Our target was a SufE family protein from the Alteromonas/Salinimonas group of bacteria. Its site for our antibody Fv comprised three helical stretches and the loops beside them, mixing small hydrophobic patches with exposed charges. Every structure and binding outcome here came from a predictive model, and none was measured.

The target's sequence: MSEALLPIARQVKAAGSWDELTRQLMLAAKTLPAMPAQLKVEANQVRGCQSKVWLAYNPVLSPAFQGYSEAKIIRGVLTVLLEKANDLSGSQRPAYDYTGYLTRLGISRNISQSRADGVAQIIRRLHELAC

The starting antibody: VH: EVQLVESGGGLIQPGGSLRLSCAASGFTVSYFAMSWVRQAPGKGLEWVSVIYTDGDTYYADSVKGRFTISRDNSKNTLYLQMSSLRAEDTAVYYCARLYMYSMRYWGQGTMVTVSS VL: DIQMTQSPFTLSASVGDRVTITCRASQSVDLTVNWYQQKPGKAPKLLIYASSNLQSGVPSRFSGSESGTDFTLTISSLQPEDFATYYCQQDKGPPFTFGQGTKVEIK

Folding the sequences together gives this model.
């Protein structure tokens, strides 16, 4: 049996169409805790994204990862990634296969190439921040 | 630590209005989805309303059109404005902070009694 | 709206008993359930999220499972502090409907 799915991931995986997946990603985005303005600074900006995305990491906080995206679909995907990243232990975070995770949830085959490129940059940054 | 403290409950006549407050500490109220849940004496829990981080609001059918959820960032406080109150609105009202579809932090509640 | 029908409404048990509470969704949709514990005069406390995930700080004697539209909370060996009322709640989206509750009483 694969790992147990977290609440948002469960709803995303259950989507039977692109329209339902989009709806679930938009709903997920509404649940993402807002990122404090002090953290929406250039040093936390994810490079190589078509729209602005920020990520910050502090392993002693709960949640340890905070993030935001100006683009709603990307914010939805970010929410799915952060739900997982914040559920992992500190030792699991540097090497977790987020790309495989999104593939198992059906997200990867249903987003545009430009969005996929941005998501790849977010994933790279999740690994870098955890090291 | 995260704390939620409700206030503003009391005795009110049917048709009256009342505003409940939920003072938040340990976090910024507008950064999280927030909800009101009520419990009539001796009864179960009933979801009342939610406000999401983007400001979108949703209401239970039983209160739609009569209750308004809102927040004031300068006071770090969630509100429930209740109007056209009915006897069946009598309950303890809880505020709760959501994370990923679950209500993880709850206040201790404030009692609203609607009676002649 | 998705209705959650909880059973039993009341359950009498002794310390050490295995306790099972069931919650049934009115529709066959892919959803998850949260479980909350409430003691008299206190606010509810989250026990289980996404049907089977144990909230931090909750004893391992609590577990959750699902099968189709049926969701189950199990207490493997009831302790004195577990006498309380338990609620399931579907979390697919607003409205966030609760079951009617199950009161677990000392036998």
């Amino acid at each position: 049996m694969s790992e147990a799915l977290l609440p948002i991931a469960r709803q995303v995986k259950a989507a039977g169409s692109w329209d339902e997946l989009t709806r679930q990603l938009m709903l997920a985005a509404k649940t993402l805790p807002a990122m404090p303005a002090q953290l929406k600074v250039e040093a936390n900006q994810v490079r190589g994204c078509q729209s602005k995305v920020w990520l910050a990491y502090n392993p002693v906080l709960s949640p340890a990862f905070q993030g935001y995206s100006e683009a709603k679909i990307i914010r939805g995907v970010l929410t799915v990634l952060l739900e997982k990243a914040n559920d992992l232990s500190g030792s699991q975070r540097p090497a977790y296969d987020y790309t495989g995770y999104l593939t198992r949830l059906g997200i990867s085959r249903n987003i545009s190439q430009s969005r996929a490129d941005g998501v790849a940059q977010i994933i790279r940054r999740l690994h870098e921040l955890a090291c | 630590e995260v704390q939620l403290v409700e206030s503003g409950g009391g005795l009110i006549q049917p048709g009256g209005s009342l505003r409940l407050s939920c003072a938040a500490s340990g976090f910024t109220v507008s950064y999280f989805a927030m909800s009101w849940v009520r419990q009539a004496p001796g009864k179960g829990l009933e979801w009342v309303s939610v406000i999401y981080t983007d400001g979108d609001t949703y209401y239970a059918d039983s209160v739609k059109g009569r209750f308004t959820i809102s927040r004031d960032n300068s006071k770090n406080t969630l509100y429930l404005q209740m109007s056209s109150l009915r006897a069946e609105d009598t309950a303890v009202y809880y505020c709760a902070r959501l994370y990923m579809y679950s209500m993880r932090y709850w206040g201790q509640g404030t009692m609203v009694t609607v009676s002649s | 709206d998705i209705q959650m029908t909880q059973s039993p409404f009341t359950l009498s048990a002794s310390v050490g008993d295995r306790v099972t509470i069931t919650c049934r969704a009115s529709q066959s949709v892919d959803l998850t359930v949260n479980w909350y514990q409430q003691k008299p005069g206190k606010a509810p406390k989250l026990l289980i999220y996404a049907s089977s995930n144990l909230q931090s700080g909750v004893p391992s004697r609590f577990s959750g499972s699902e099968s189709g539209t049926d969701f189950t909370l199990t207490i493997s060996s009831l302790q004195p502090e577990d006498f309380a009322t338990y609620y399931c709640q579907q979390d697919k989206g607003p409205p966030f409907t609760f079951g009617q509750g199950t009161k677990v009483e000392i036998k």

Residues are numbered sequentially along each chain, not by an antibody scheme. I'll mark antibody residues as heavy or light, so any others belong to the target. At the outset, the heavy chain covered the stretch from Lys30 to Pro36 and reached Pro7 and Ile8 with CDR-H3, while the light chain gathered around Arg10. In each round, a script made swaps in the best design so far, the parent sequence.

Round one combined heavy Asp56Thr, heavy Tyr99Phe and light Leu31Glu. The aspartate had formed a salt bridge with Lys30, the tyrosine had rested against Pro33, and the leucine had grazed Arg10. Predicted binding was greatly reduced. The model could not place this variant reliably, so there were no new contacts to read. Removing a charge partner of Lys30 may have hurt, but the swaps could not be judged separately.

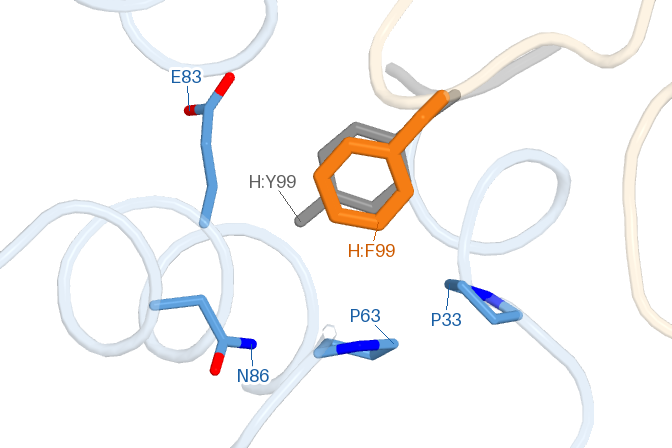
Heavy Tyr99Phe near target Pro33, Pro63, Glu83 and Asn86, with the old side chain gray, the new one orange and target residues blue. Here and below, any dashes link polar atoms that lie close in one sampled model; the discussion ignores those that don't recur across predictions.

Round two made a single swap in CDR-L1, light Thr32Tyr, where the threonine lay against Arg10. The variant was far less likely to bind, by the model, and had no dependable pose. A bulky ring probably did not fit the space the threonine had filled.

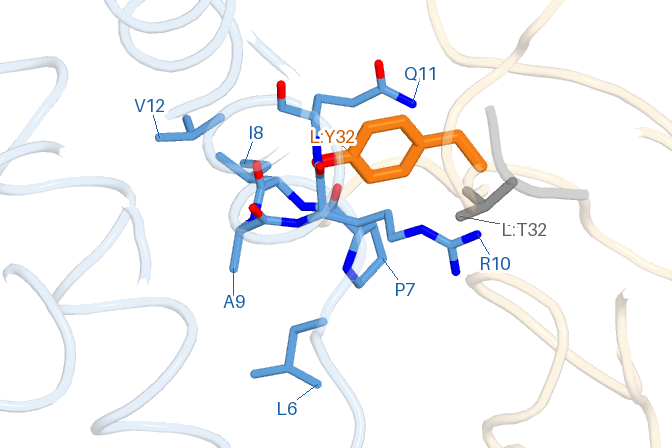
Light Thr32Tyr, overlaid on the earlier pose, beside target Leu6 through Val12.

Round three paired heavy Tyr58Leu with light Asp30Leu. The tyrosine, in CDR-H2, had only brushed Lys30; the aspartate, in CDR-L1, had made a salt bridge with Arg10 and touched Ala14. The modelled interface improved, and this became the parent sequence. Heavy Leu58 made no lasting contact, but light Leu30 lay against Arg10 and Ala14 and hydrogen-bonded to Gln11 through its backbone, while light Asp91 reached Pro7. Arg10 had another acidic partner in light Glu66, so trading a charge for nonpolar contact may have paid, though neither swap was tested alone.

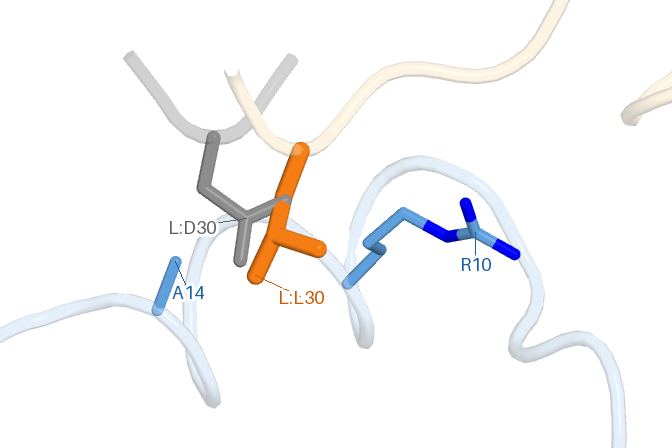
Light Asp30Leu with target Arg10 and Ala14.

Round four tried light Leu31Asn, at a residue whose backbone now hydrogen-bonded to Arg10. Predicted affinity decreased sharply. The asparagine found no stable partner, light Leu30 and light Lys92 lost their hydrogen bonds to Gln11, and light Asp91 left Pro7. In this setting, the swap seemed to unsettle the surrounding light-chain contacts.

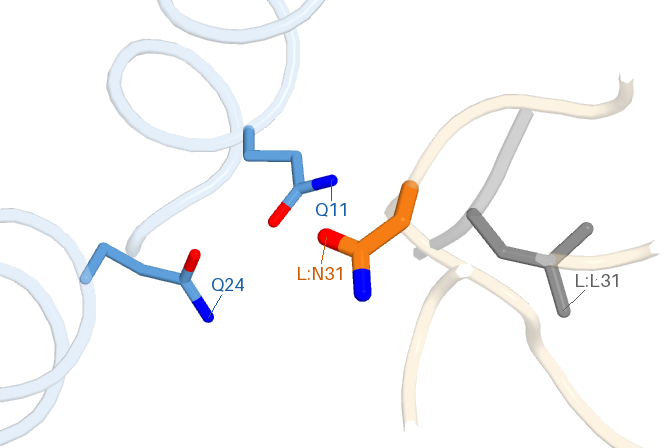
Light Leu31Asn with target Gln11 and Gln24, the old binder overlaid on the new pose.

Round five moved to CDR-H3 with heavy Tyr101Arg, replacing a ring that sat against Ile8 and Thr31. Predicted binding was essentially unchanged, and the parent sequence stayed. The arginine kept Ile8 but let go of Thr31, suggesting that the ring was dispensable.

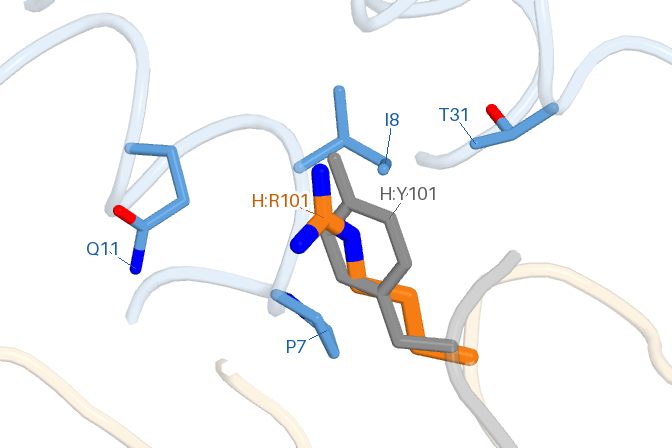
Heavy Tyr101Arg among target Pro7, Ile8, Gln11 and Thr31.

Round six replaced the same tyrosine, still on Ile8 and Thr31, through heavy Tyr101Leu. This swap was predicted to strengthen binding and was carried forward. The leucine nestled against Pro7 and Ile8. Light Asp91 left Pro7 and made a backbone hydrogen bond to Gln11, as light Leu30 and light Lys92 lost their bonds to that residue. A compact, nonpolar side chain plausibly suited this greasy patch better than tyrosine or arginine, both longer and polar at the tip.

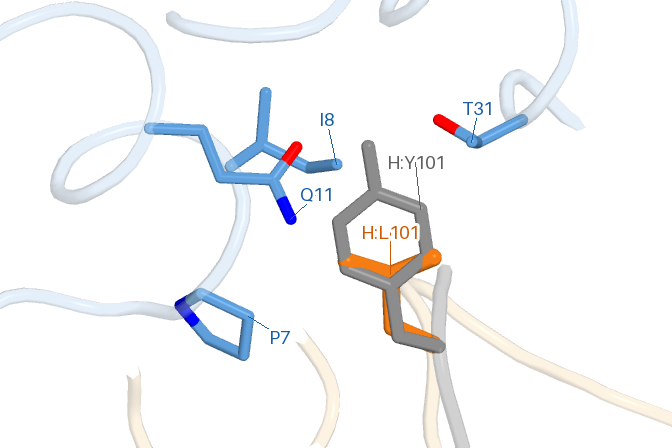
Heavy Tyr101Leu among target Pro7, Ile8, Gln11 and Thr31.

Round seven brought together heavy Ala33Leu, light Leu31Asn and light Thr32Ser. The alanine had no regular contact, the leucine skimmed Arg10, and the threonine pressed against it. The modelled interface deteriorated badly. Heavy Leu33 reached Thr31, light Asn31 touched Arg10 and bonded to the backbone of Leu5, and light Ser32 bonded to Gln11. Yet heavy Leu101 slid from Ile8 to Thr31, and heavy Thr53 and light Asp91 lost hydrogen bonds. The new polar contacts apparently did not repay those losses.

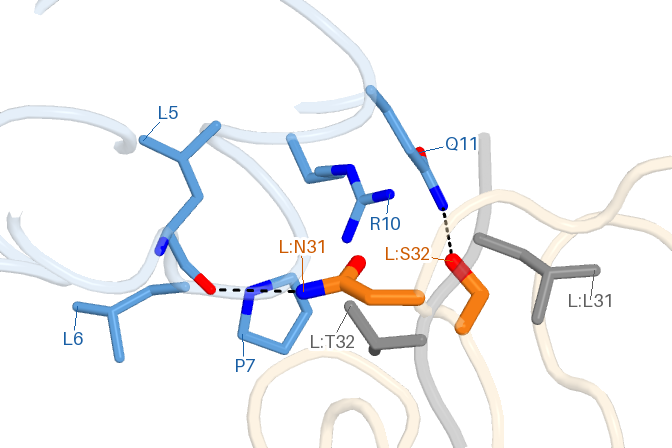
Light Leu31Asn and light Thr32Ser near target Leu5, Pro7, Arg10 and Gln11.

Round eight tested heavy Ser102Ile, light Leu31Asn and light Lys92Tyr. The serine had no consistent partner, while the leucine and the CDR-L3 lysine only grazed Arg10 and Gln11, respectively. By the model, binding became much less likely. No trustworthy pose emerged, so contacts could not tell us why.

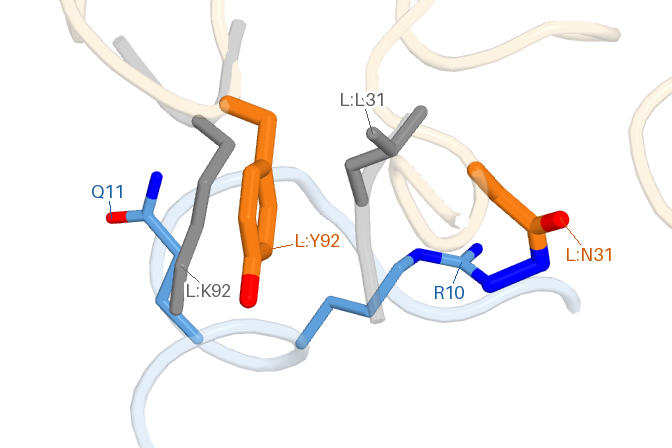
Light Lys92Tyr and light Leu31Asn with target Arg10 and Gln11.

Round nine repeated heavy Ser102Ile and light Leu31Asn, now with light Asn53Ser, at a CDR-L2 residue that faintly touched Ala4, Leu6 and Asp87. Predicted affinity held about level, and the swaps were not kept. Heavy Ile102 met Pro7, the backbone of light Asn31 bonded to Arg10, and light Ser53 had no lasting contact. Among other gains, heavy Tyr99 hydrogen-bonded to Asn86. So asparagine at light 31 could be tolerated, and the contrast with round eight cast suspicion on light Lys92Tyr.

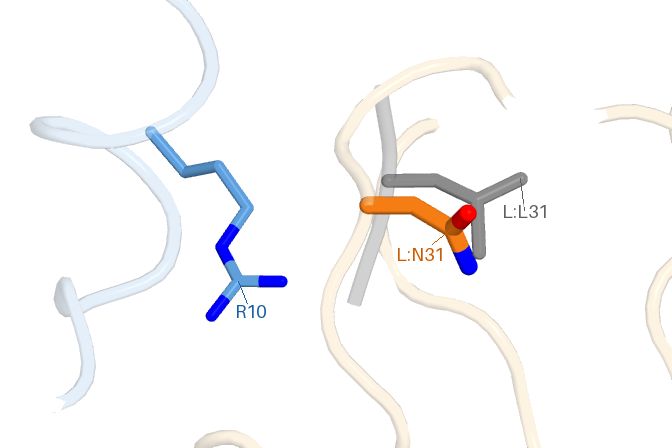
Light Leu31Asn beside target Arg10.

Round ten introduced heavy Tyr31Met, heavy Ala33Leu and light Leu31Pro. The CDR-H1 tyrosine lay on Ala34 and Pro36, with a backbone-to-backbone hydrogen bond to Ala34; the alanine had no steady partner, and the leucine brushed Arg10. Predicted binding was improved, giving a new parent sequence. The methionine preserved the tyrosine's contacts, heavy Leu33 reached Thr31, and the proline's backbone bonded to Arg10. Heavy Phe32 gained Pro63, heavy Tyr99 bonded to Asn86, and light Thr32 gained Pro7, although a few contacts lapsed, including heavy Met100 on Ile8. Perhaps leucine filled a gap while proline steadied its loop, but the credit belonged to the set.

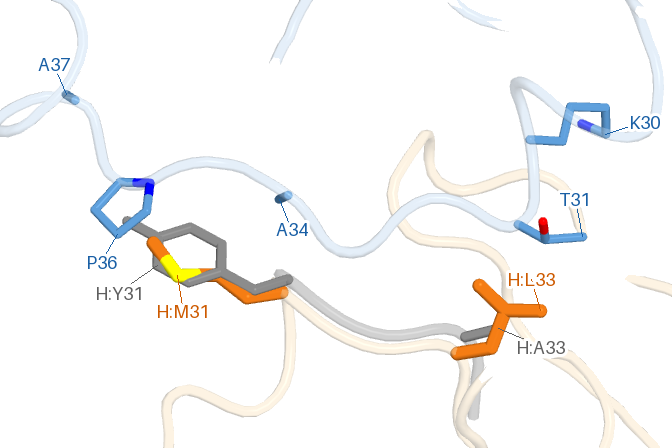
Heavy Tyr31Met and heavy Ala33Leu near target Lys30, Thr31, Ala34 and Pro36.

Round eleven combined heavy Met31Tyr, light Thr32Ser and light Ser51Ala. The methionine had covered Ala34 and Pro36, the threonine had contacted Pro7 and Arg10, and the serine had just reached Arg10. Together they were predicted to weaken binding greatly. The tyrosine made the methionine's contacts and the alanine still grazed Arg10, but light Ser32 exchanged its packing for a hydrogen bond to Gln11. Heavy Tyr99 also lost Pro63 and Asn86, and light Tyr49 stopped leaning on Asp87. Threonine's missing methyl group was a plausible cause, though never isolated.

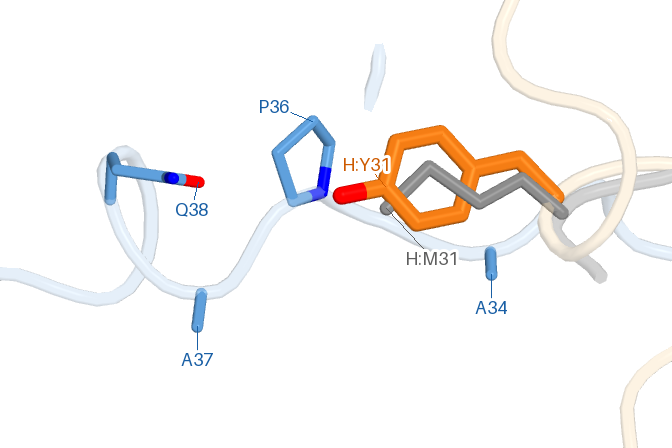
Heavy Met31Tyr with target Ala34, Pro36, Ala37 and Gln38.

Round twelve again used light Thr32Ser and light Ser51Ala, this time with light Pro31Asn. All three old residues had touched Arg10, the proline through its backbone. Predicted affinity decreased. Light Ala51 had no stable contact, and the rest echoed round seven: light Asn31 met Arg10 and the backbone of Leu5, light Ser32 bonded to Gln11, and heavy Leu101 left Ile8 for Thr31. The repetition suggested that this polar pair shifted how the antibody sat.

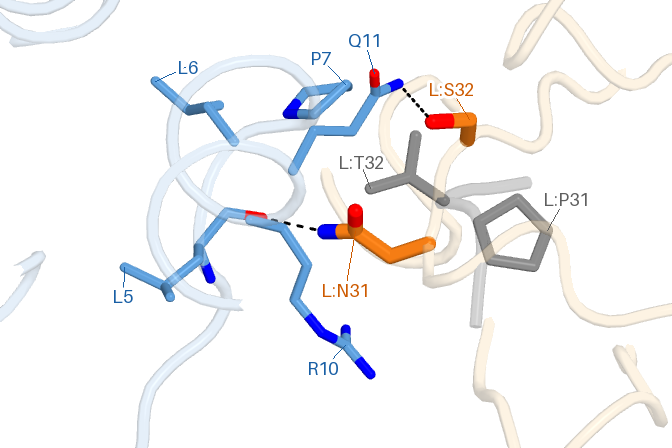
Light Thr32Ser and light Pro31Asn near target Leu5, Pro7, Arg10 and Gln11.

Round thirteen paired light Pro31Asn with light Lys92Tyr, changing the proline bonded to Arg10 and the lysine at the edge of Gln11. The modelled interface deteriorated severely, leaving no credible pose. Both variants with tyrosine at light 92 had ended this way, but both also carried light Asn31, so the blame remained uncertain.

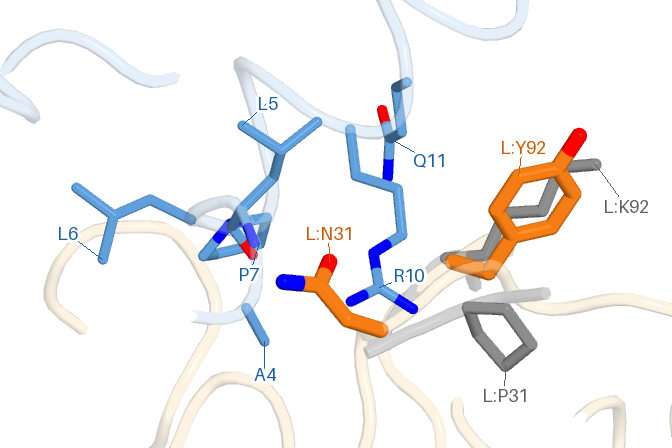
Light Pro31Asn and light Lys92Tyr, overlaid on the earlier pose, near target Leu5, Pro7, Arg10 and Gln11.

Round fourteen tried heavy Asp54Leu, heavy Tyr99Glu and light Ser51Asp. The aspartate had formed a salt bridge with Lys30, the tyrosine had spanned Pro33 and Pro63 while bonding to Asn86, and the serine had skimmed Arg10. Predicted binding was drastically reduced, and the model could not settle on a placement. Losing a salt bridge and putting a charge against two prolines were both reasonable suspects.

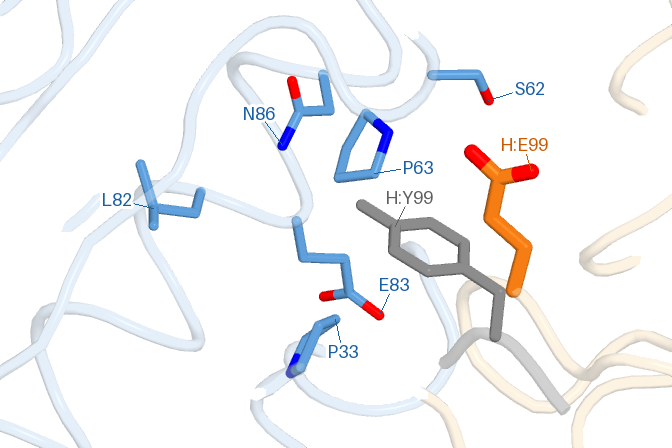
Heavy Tyr99Glu near target Pro33, Pro63, Glu83 and Asn86.

The best design overall was therefore the one from round ten, with a confidently modelled interface and predicted binding far better than at the start. It carried heavy Tyr31Met, Ala33Leu, Tyr58Leu and Tyr101Leu, plus light Asp30Leu and Leu31Pro.

Its sequence: VH: EVQLVESGGGLIQPGGSLRLSCAASGFTVSMFLMSWVRQAPGKGLEWVSVIYTDGDTLYADSVKGRFTISRDNSKNTLYLQMSSLRAEDTAVYYCARLYMLSMRYWGQGTMVTVSS VL: DIQMTQSPFTLSASVGDRVTITCRASQSVLPTVNWYQQKPGKAPKLLIYASSNLQSGVPSRFSGSESGTDFTLTISSLQPEDFATYYCQQDKGPPFTFGQGTKVEIK

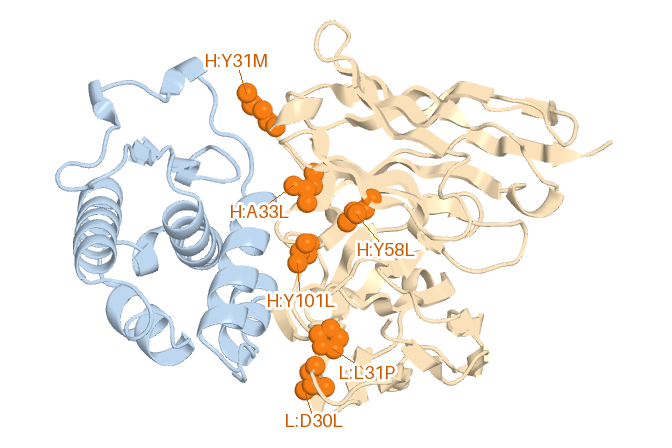
The whole final complex, with the target pale blue, the binder pale orange and side chains that differ from the start as orange spheres.

So what did this target want? The predictions favored nonpolar packing flanked by acidic partners for its positive charges. That meant compact hydrophobic side chains at heavy 101 against Ile8 and, less certainly, at heavy 33 against Thr31. Aromatic heavy Phe32 and heavy Tyr99 covered Pro33 and Pro63, heavy Met100 lay on Thr79 and Glu83, and heavy 31 held Ala34 through its backbone. Heavy Asp54 and heavy Asp56 paired with Lys30, light Glu66 paired with Arg10, and light Tyr49 and light Asn53 hydrogen-bonded to Asp87.

At light 30 to 32, the predictions favored leucine, proline and threonine. They disfavored tyrosine at light 32, along with combinations that put serine there, put tyrosine at light 92, or removed an acid facing Lys30 while altering heavy Tyr99. Asparagine at light 31 was at best neutral. In these models, new hydrogen bonds were a poor bargain when they came with heavy Leu101 slipping off Ile8.